Substitutions at the interface of a minibinder with a HicB-like antitoxin

The starting design is an 85-residue minibinder that rests mainly through its first helix and third strand on a HicB-like antitoxin domain-containing protein from Lactobacillaceae. All structures and changes in binding described here are computed, and none has been measured.

Target sequence: MVEKKNVLIYPIILHPEDKGYSVEIPDVAGGIWTQGEDMKDAVIMAEDAIGIALADQNEFPEPSELTDIESKTDEIKILVTVDIEEYRRNNPKTIRKNVTVPEYLVKLGKENGINFSQVLTEALKNKLDI

Starting design: QLKNFPFKRFLYLQAFGELKGEEEELSKKELLETMSKIKEKYNIKDVSDEEFLKNFLKSFGIEDFSEDDTLKFYKRNGRPIAFFN

A model of the two together, with the target as the first chain:
Amino acid sequence: MVEKKNVLIYPIILHPEDKGYSVEIPDVAGGIWTQGEDMKDAVIMAEDAIGIALADQNEFPEPSELTDIESKTDEIKILVTVDIEEYRRNNPKTIRKNVTVPEYLVKLGKENGINFSQVLTEALKNKLDI
Amino acid sequence: QLKNFPFKRFLYLQAFGELKGEEEELSKKELLETMSKIKEKYNIKDVSDEEFLKNFLKSFGIEDFSEDDTLKFYKRNGRPIAFFN
Repeated sequence: MVEKKNVLIYPIILHPEDKGYSVEIPDVAGGIWTQGEDMKDAVIMAEDAIGIALADQNEFPEPSELTDIESKTDEIKILVTVDIEEYRRNNPKTIRKNVTVPEYLVKLGKENGINFSQVLTEALKNKLDI
Repeated sequence: QLKNFPFKRFLYLQAFGELKGEEEELSKKELLETMSKIKEKYNIKDVSDEEFLKNFLKSFGIEDFSEDDTLKFYKRNGRPIAFFN
């Protein structure tokens, strides 16, 4: 993975509404739609939508050029960036994993209020040096 | 009661956000069921579920939605995000 590939950039289209914006992201996932209360919220929602769509991907769609996107005079076209590695770190997917632990440790762990999932996660990070 | 409700993208996504959970993948059948619920909630009459769904999809630029297609829907901070596959 090349360092530049981790920072993604995509055009979005803001469609004014009575309050806020409808947000269109034409190049990702066959087209994403979201909304925001104002421009800042709309940008935040766009970044989240791109992250949701692409965090599990190794290859990323090519962004359109802003000049190639048709828009009405009241629509706003802007570029947004997403650092996809940062998104992955801040939005890790968790899954259920069944494990076998000696009974006496399970009992002692419960009696001491130990969060088994948290302990396992930290142990794995340490073992993997991450 | 909402006079032009079914014809605006913003209002469609708002209605989905009110009815759907944090992450859902919806078939055409499930979308039709959702259209029925939206119509009931907003007292929308004189349109079939199929026509209402067609209008919903058209507002997002979708002319065809087959039995094999899905809509992925997410909520972030109570805000809807829709992906049309």

The binder's third strand pairs with a target strand through a backbone hydrogen bond from A82 to target W33. Binder R9, L13, F60 and F84 gather around that tryptophan, while F10 lies against target E17, Y21 and Q35. Binder Y74, R76, I81 and F83 cover a nonpolar patch that includes target I32, M45, A49 and I52, and binder R79 forms salt bridges with target E37 and D41. Each mutant is made from and compared with the reference, the best design up to that point.

L13I moves the branch point of a first-helix leucine that lies against target W33 and T34. Predicted affinity is lower. The isoleucine touches target Q35 instead, and the bonds from binder F10 to target Q35 and from binder R79 to target E37 are lost. Branching next to the backbone probably fits this site poorly.

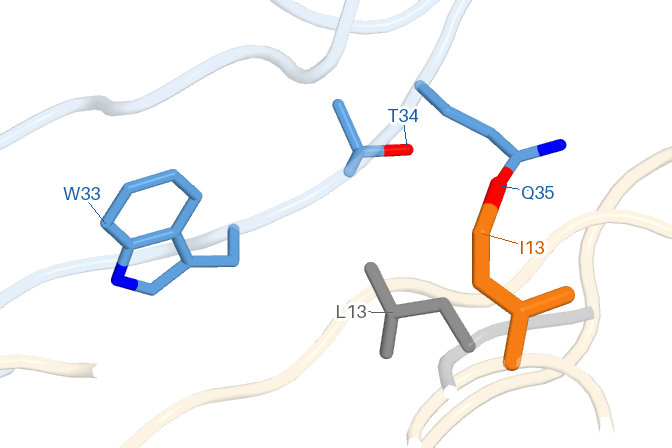
L13I beside target W33, T34 and Q35, with the old side chain in gray, the new one in orange and target residues in blue. Dashes in these pictures mark polar contacts in a single prediction; the discussion ignores those that don't recur across predictions.

F84Y adds a hydroxyl to the third-strand ring that rests on target W33. The mutant ranks lower. The tyrosine leaves W33 and only grazes target A29, G30 and G31, which suggests that a polar tip is hard to accommodate here.

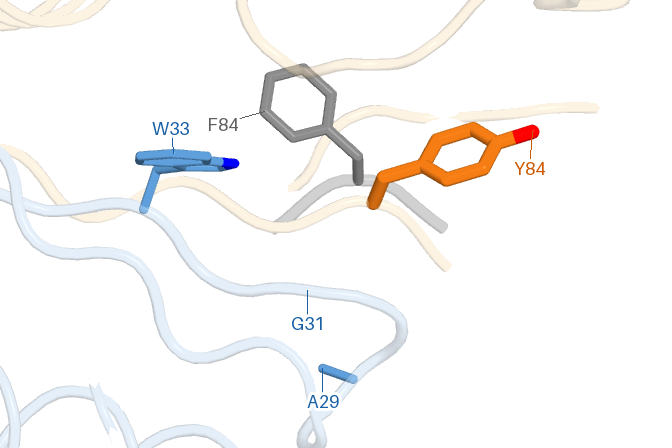
F84Y with target A29, G31 and W33.

F84Q exchanges the same ring on target W33 for a flexible amide. Predicted binding is weaker. Glutamine makes only a glancing contact with target A29 and probably offers too little nonpolar surface to replace the ring.

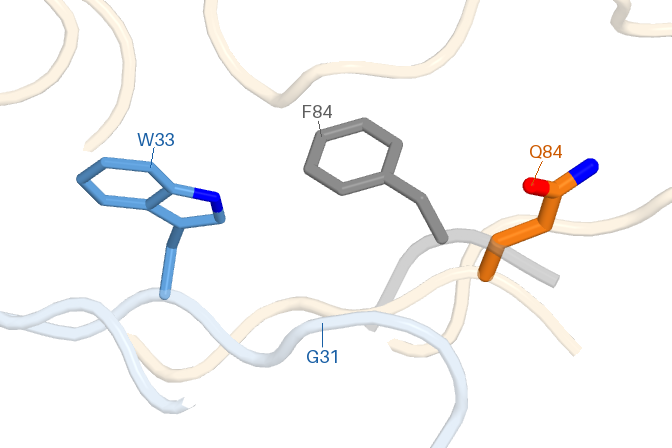
F84Q with target G31 and W33.

R76E reverses the charge of a second-strand arginine that leans on target I52. Predicted affinity is far lower. The mutant cannot be placed on the target with confidence, so its contacts are unknown. Repulsion from the nearby target D48 is a plausible cause.

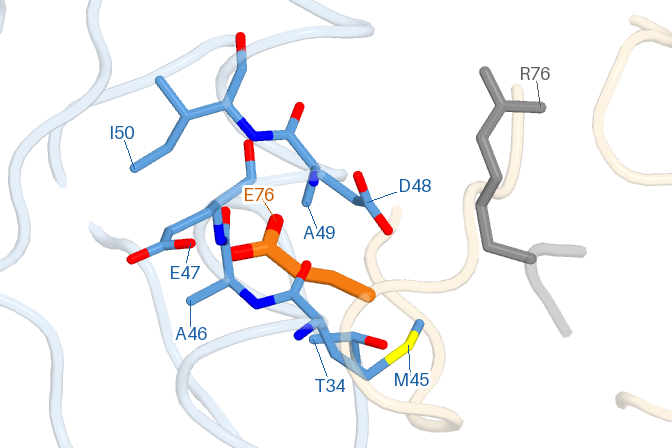
R76E, overlaid on the reference pose, with target T34 and M45 through I50.

F10Y adds a hydroxyl to the first-helix ring that contacts target E17, Y21 and Q35, at a residue whose backbone bonds to Q35. The mutant is predicted to bind more tightly and becomes the reference. Tyrosine keeps these contacts and adds a backbone hydrogen bond with target S22. The gain may reflect better seating of the helix, since no contact is clearly due to the hydroxyl itself.

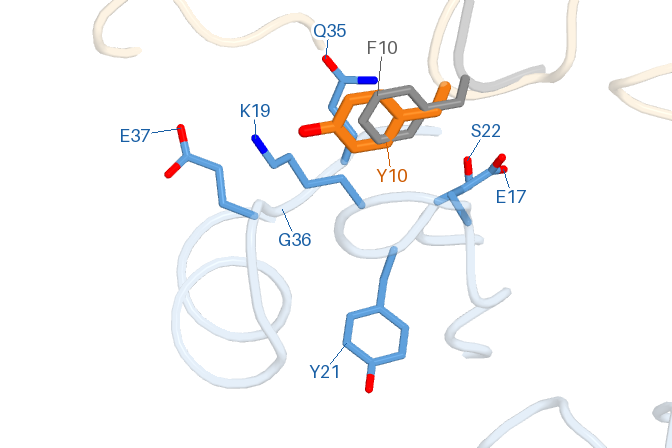
F10Y among target E17, K19, Y21, S22 and Q35.

Y74L puts a smaller, aliphatic side chain in place of the second-strand tyrosine on target I52. Predicted binding is weaker. Leucine still reaches I52, binder R76 gains a salt bridge with target D48, and binder F84 gains a backbone bond with target G31. The contacts therefore do not explain the decline.

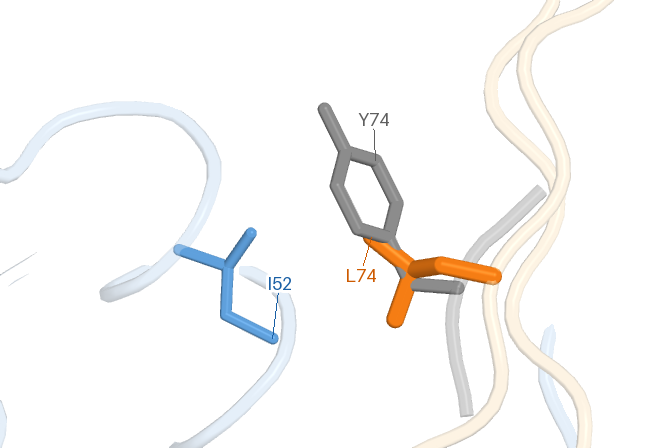
Y74L next to target I52.

L11D places an acid at a first-helix position where leucine has no lasting contact with the target. Predicted affinity is higher, and the substitution joins F10Y in the reference. The aspartate forms a salt bridge with target K19, although it also lies near target E17. Binder Y10 gains a backbone bond to E17, and binder I81 reaches target D48. Attraction to the lysine apparently outweighs repulsion from the glutamate.

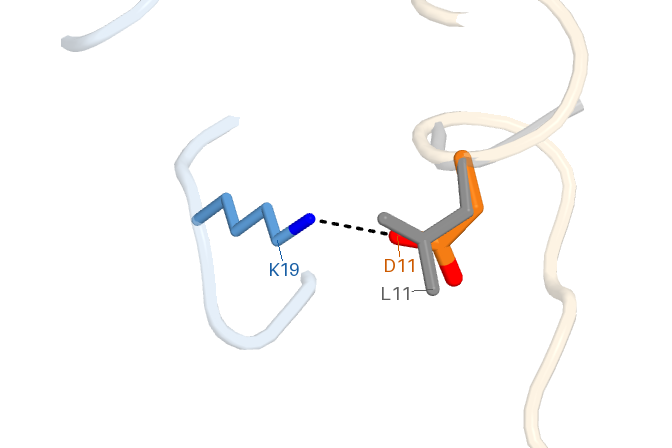
L11D next to target K19.

F84L substitutes leucine for the phenylalanine, which in this reference touches target W33 and pairs with the backbone of target G31. The mutant ranks about the same and is not kept. Leucine settles against target A29, I32 and A53, and the interface rearranges: binder I81 gains a backbone bond to target T34, while binder A82 and L13 lose their links to W33. New nonpolar packing may offset those losses.

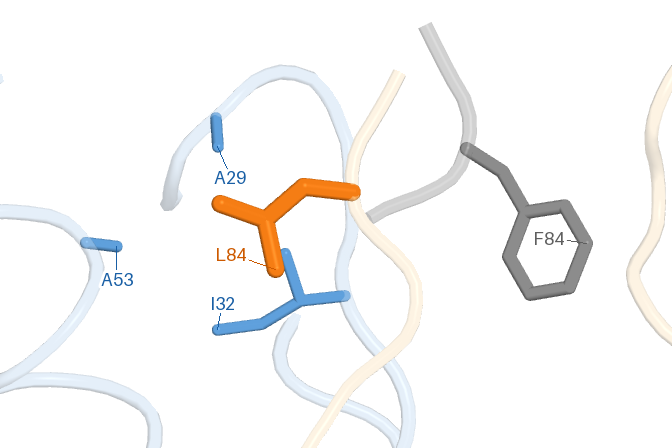
F84L with target A29, I32 and A53, the reference binder overlaid on the mutant's pose.

F60M replaces a third-helix ring that contacts target W33 with a flexible thioether. The mutant is predicted to bind more weakly. Methionine still touches W33 and adds a backbone bond to it, but binder R9 moves from target H15 to E17 and S22, and binder Y10 loses target G20 and S22. The rigid ring may help hold the first helix in position.

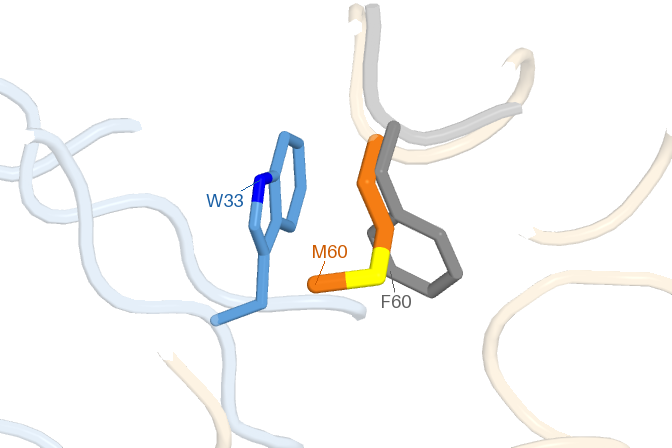
F60M against target W33.

Q14D converts a first-helix glutamine that hydrogen-bonds to target K19 into an acid. Predicted affinity is essentially unchanged, and the reference keeps Q14. The aspartate forms a salt bridge with K19 and a hydrogen bond to target Q35, while binder R9 loses target H15 and binder L13 loses target W33. With binder D11 already paired to the lysine, a second acid probably adds little.

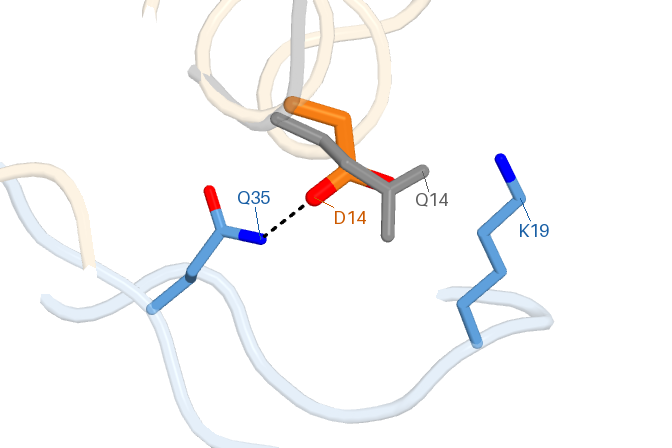
Q14D with target K19 and Q35.

Y10F removes the hydroxyl from binder Y10, which now lies against target E17, K19, G20, Y21 and Q35. The mutant ranks level with the reference, so tyrosine stays. Phenylalanine reproduces the packing and the backbone bonds to target E17, S22 and Q35. The hydroxyl thus seems dispensable once binder D11 is present, perhaps because the salt bridge favors the same seating of the helix.

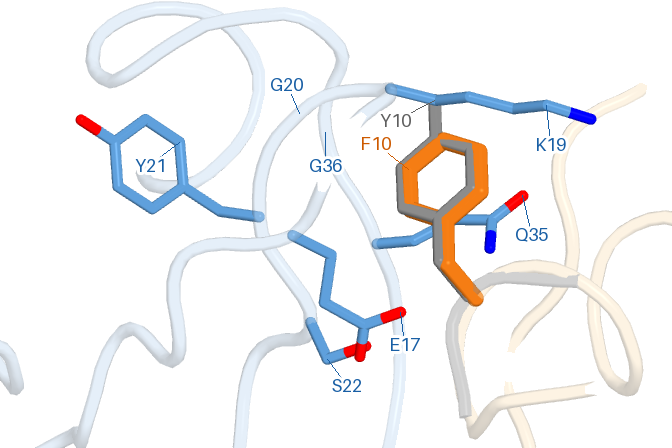
Y10F among target E17, K19, G20, Y21, S22 and Q35.

R76A truncates the arginine, which at this stage rests on target D48 and I52 and hydrogen-bonds to target Y87 and N91. Predicted binding is about as strong as before, and the reference stands. Alanine retains only the contact with D48. Since the arginine can be spared, the large penalty of R76E more likely comes from adding a negative charge than from removing a positive one.

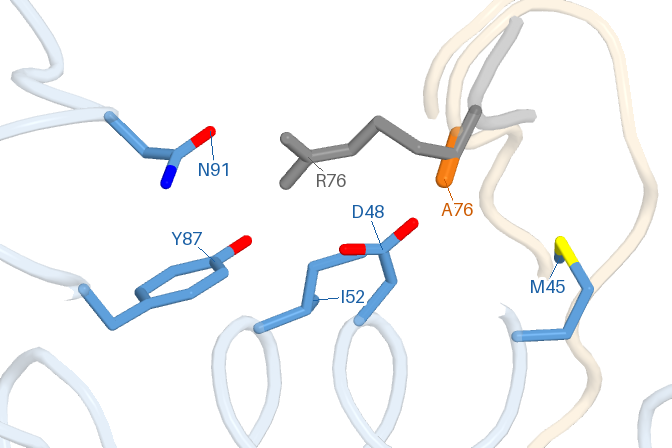
R76A with target M45, D48, I52, Y87 and N91.

F84N introduces a short amide where phenylalanine meets target W33 and the backbone of target G31. Predicted affinity is lower. Asparagine merely brushes target A29, G31 and I32, and binder L13 also loses W33. Tyrosine, glutamine and asparagine all fall short where leucine does not, so nonpolar character appears to matter more here than aromaticity.

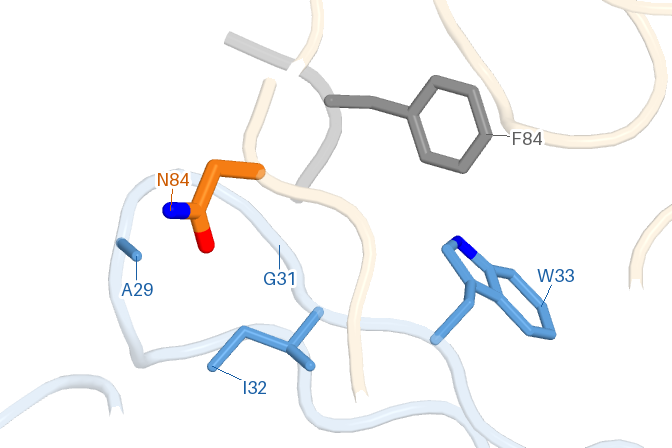
F84N with target A29, G31, I32 and W33.

F83Y adds a hydroxyl to the neighboring ring, which covers target A29, I32 and A53. The ranking hardly moves, and F83 is retained. Tyrosine keeps A29 and I32 but not A53, and binder F84 slips off target W33. The site seems to have room for a hydroxyl without offering it a partner.

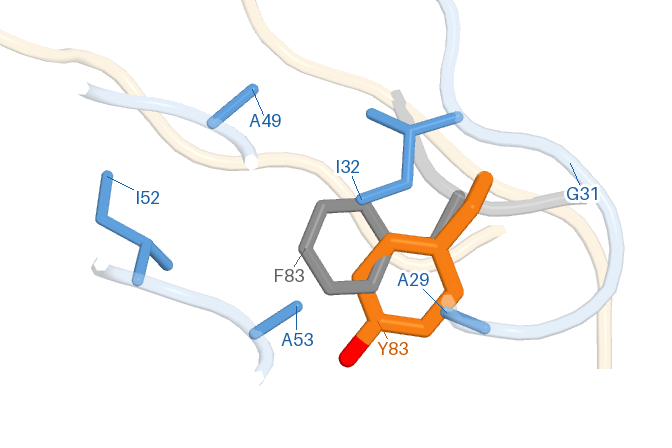
F83Y with target A29, G31, I32, A49, I52 and A53.

D11N neutralizes the aspartate that pairs with target K19 near target E17, with little change in shape. The mutant ranks lower. Asparagine holds no persistent contact with the target, and binder Y10 loses its backbone bond to E17 and its packing against target K19 and G20. As neither leucine nor asparagine engages the lysine, the benefit of aspartate probably lies in its charge.

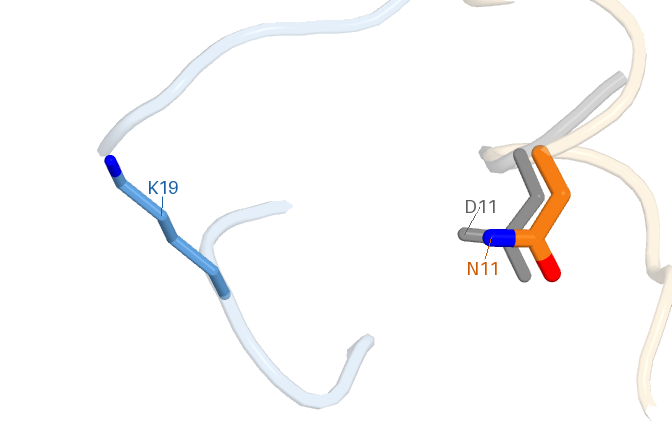
D11N next to target K19.

L13V shortens the leucine that now spans target W33, T34 and Q35. Predicted binding is weaker. Valine scarcely reaches Q35, binder Y10 loses target E17, and binder R9 shifts from target H15 to E17 and S22. Valine and isoleucine both branch at the β carbon and both lose W33, suggesting that this site needs the reach of leucine, and perhaps its greater preference for a helix.

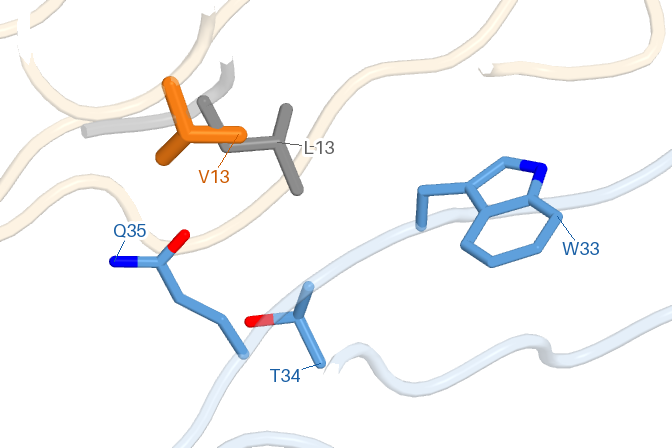
L13V with target W33, T34 and Q35.

A82I enlarges a third-strand alanine whose only link to the target is its backbone bond with W33. The mutant is predicted to bind more tightly and becomes the reference. Isoleucine preserves that bond and lays its side chain against the tryptophan. Binder R79 gains a salt bridge with target E37, while binder F84 loses W33 and binder R76 loses target Y87. The added packing is the likely cause, possibly helped by the preference of β-branched residues for strands.

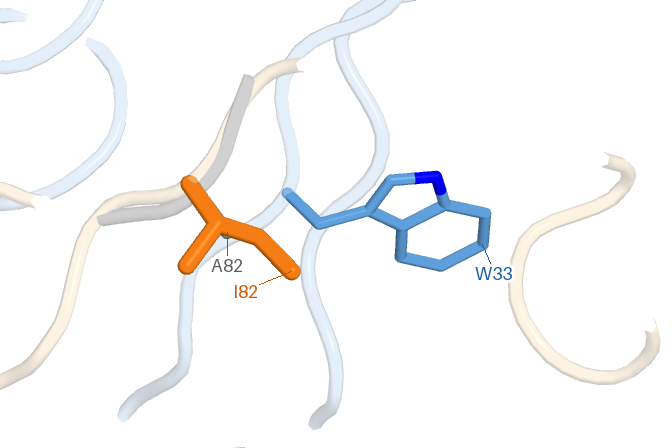
A82I against target W33.

The best design overall carries F10Y, L11D and A82I. It ranks far higher than the starting design, and its interface is predicted with confidence.

Final design: QLKNFPFKRYDYLQAFGELKGEEEELSKKELLETMSKIKEKYNIKDVSDEEFLKNFLKSFGIEDFSEDDTLKFYKRNGRPIIFFN

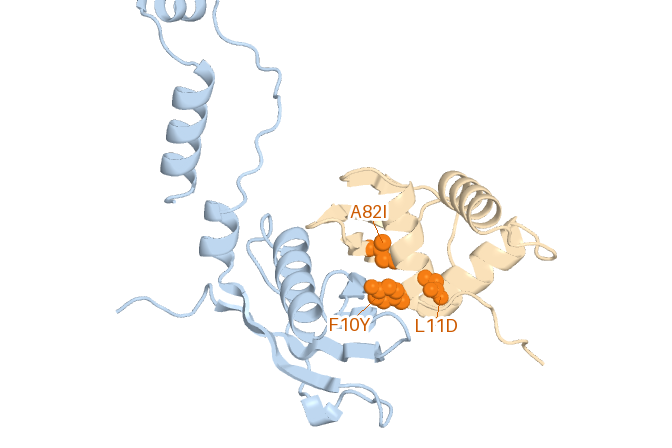
The final complex, with the target in pale blue, the binder in pale orange and the side chains that differ from the start as orange spheres.

The predictions favor a binder that pairs its third strand with the target backbone at W33 and surrounds that tryptophan with nonpolar side chains: isoleucine at binder position 82, leucine at 13 and phenylalanine at 60. On the first helix they favor an acid at 11 facing target K19, beside an aromatic residue at 10, where tyrosine and phenylalanine do about equally well once the acid is present. Binder position 84 does best with phenylalanine or leucine, 83 accepts phenylalanine or tyrosine, and 74 prefers tyrosine to leucine. Binder R79, opposite target E37 and D41, and I81, on target M45 and A49, also contribute contacts, although neither is varied here.

The changes to avoid are β-branched residues at binder position 13, polar side chains at 84, methionine at 60, loss of the charge at 11 and, above all, glutamate at 76 near target D48. An extra salt bridge or hydrogen bond does not by itself raise predicted affinity, particularly when existing contacts are lost in exchange.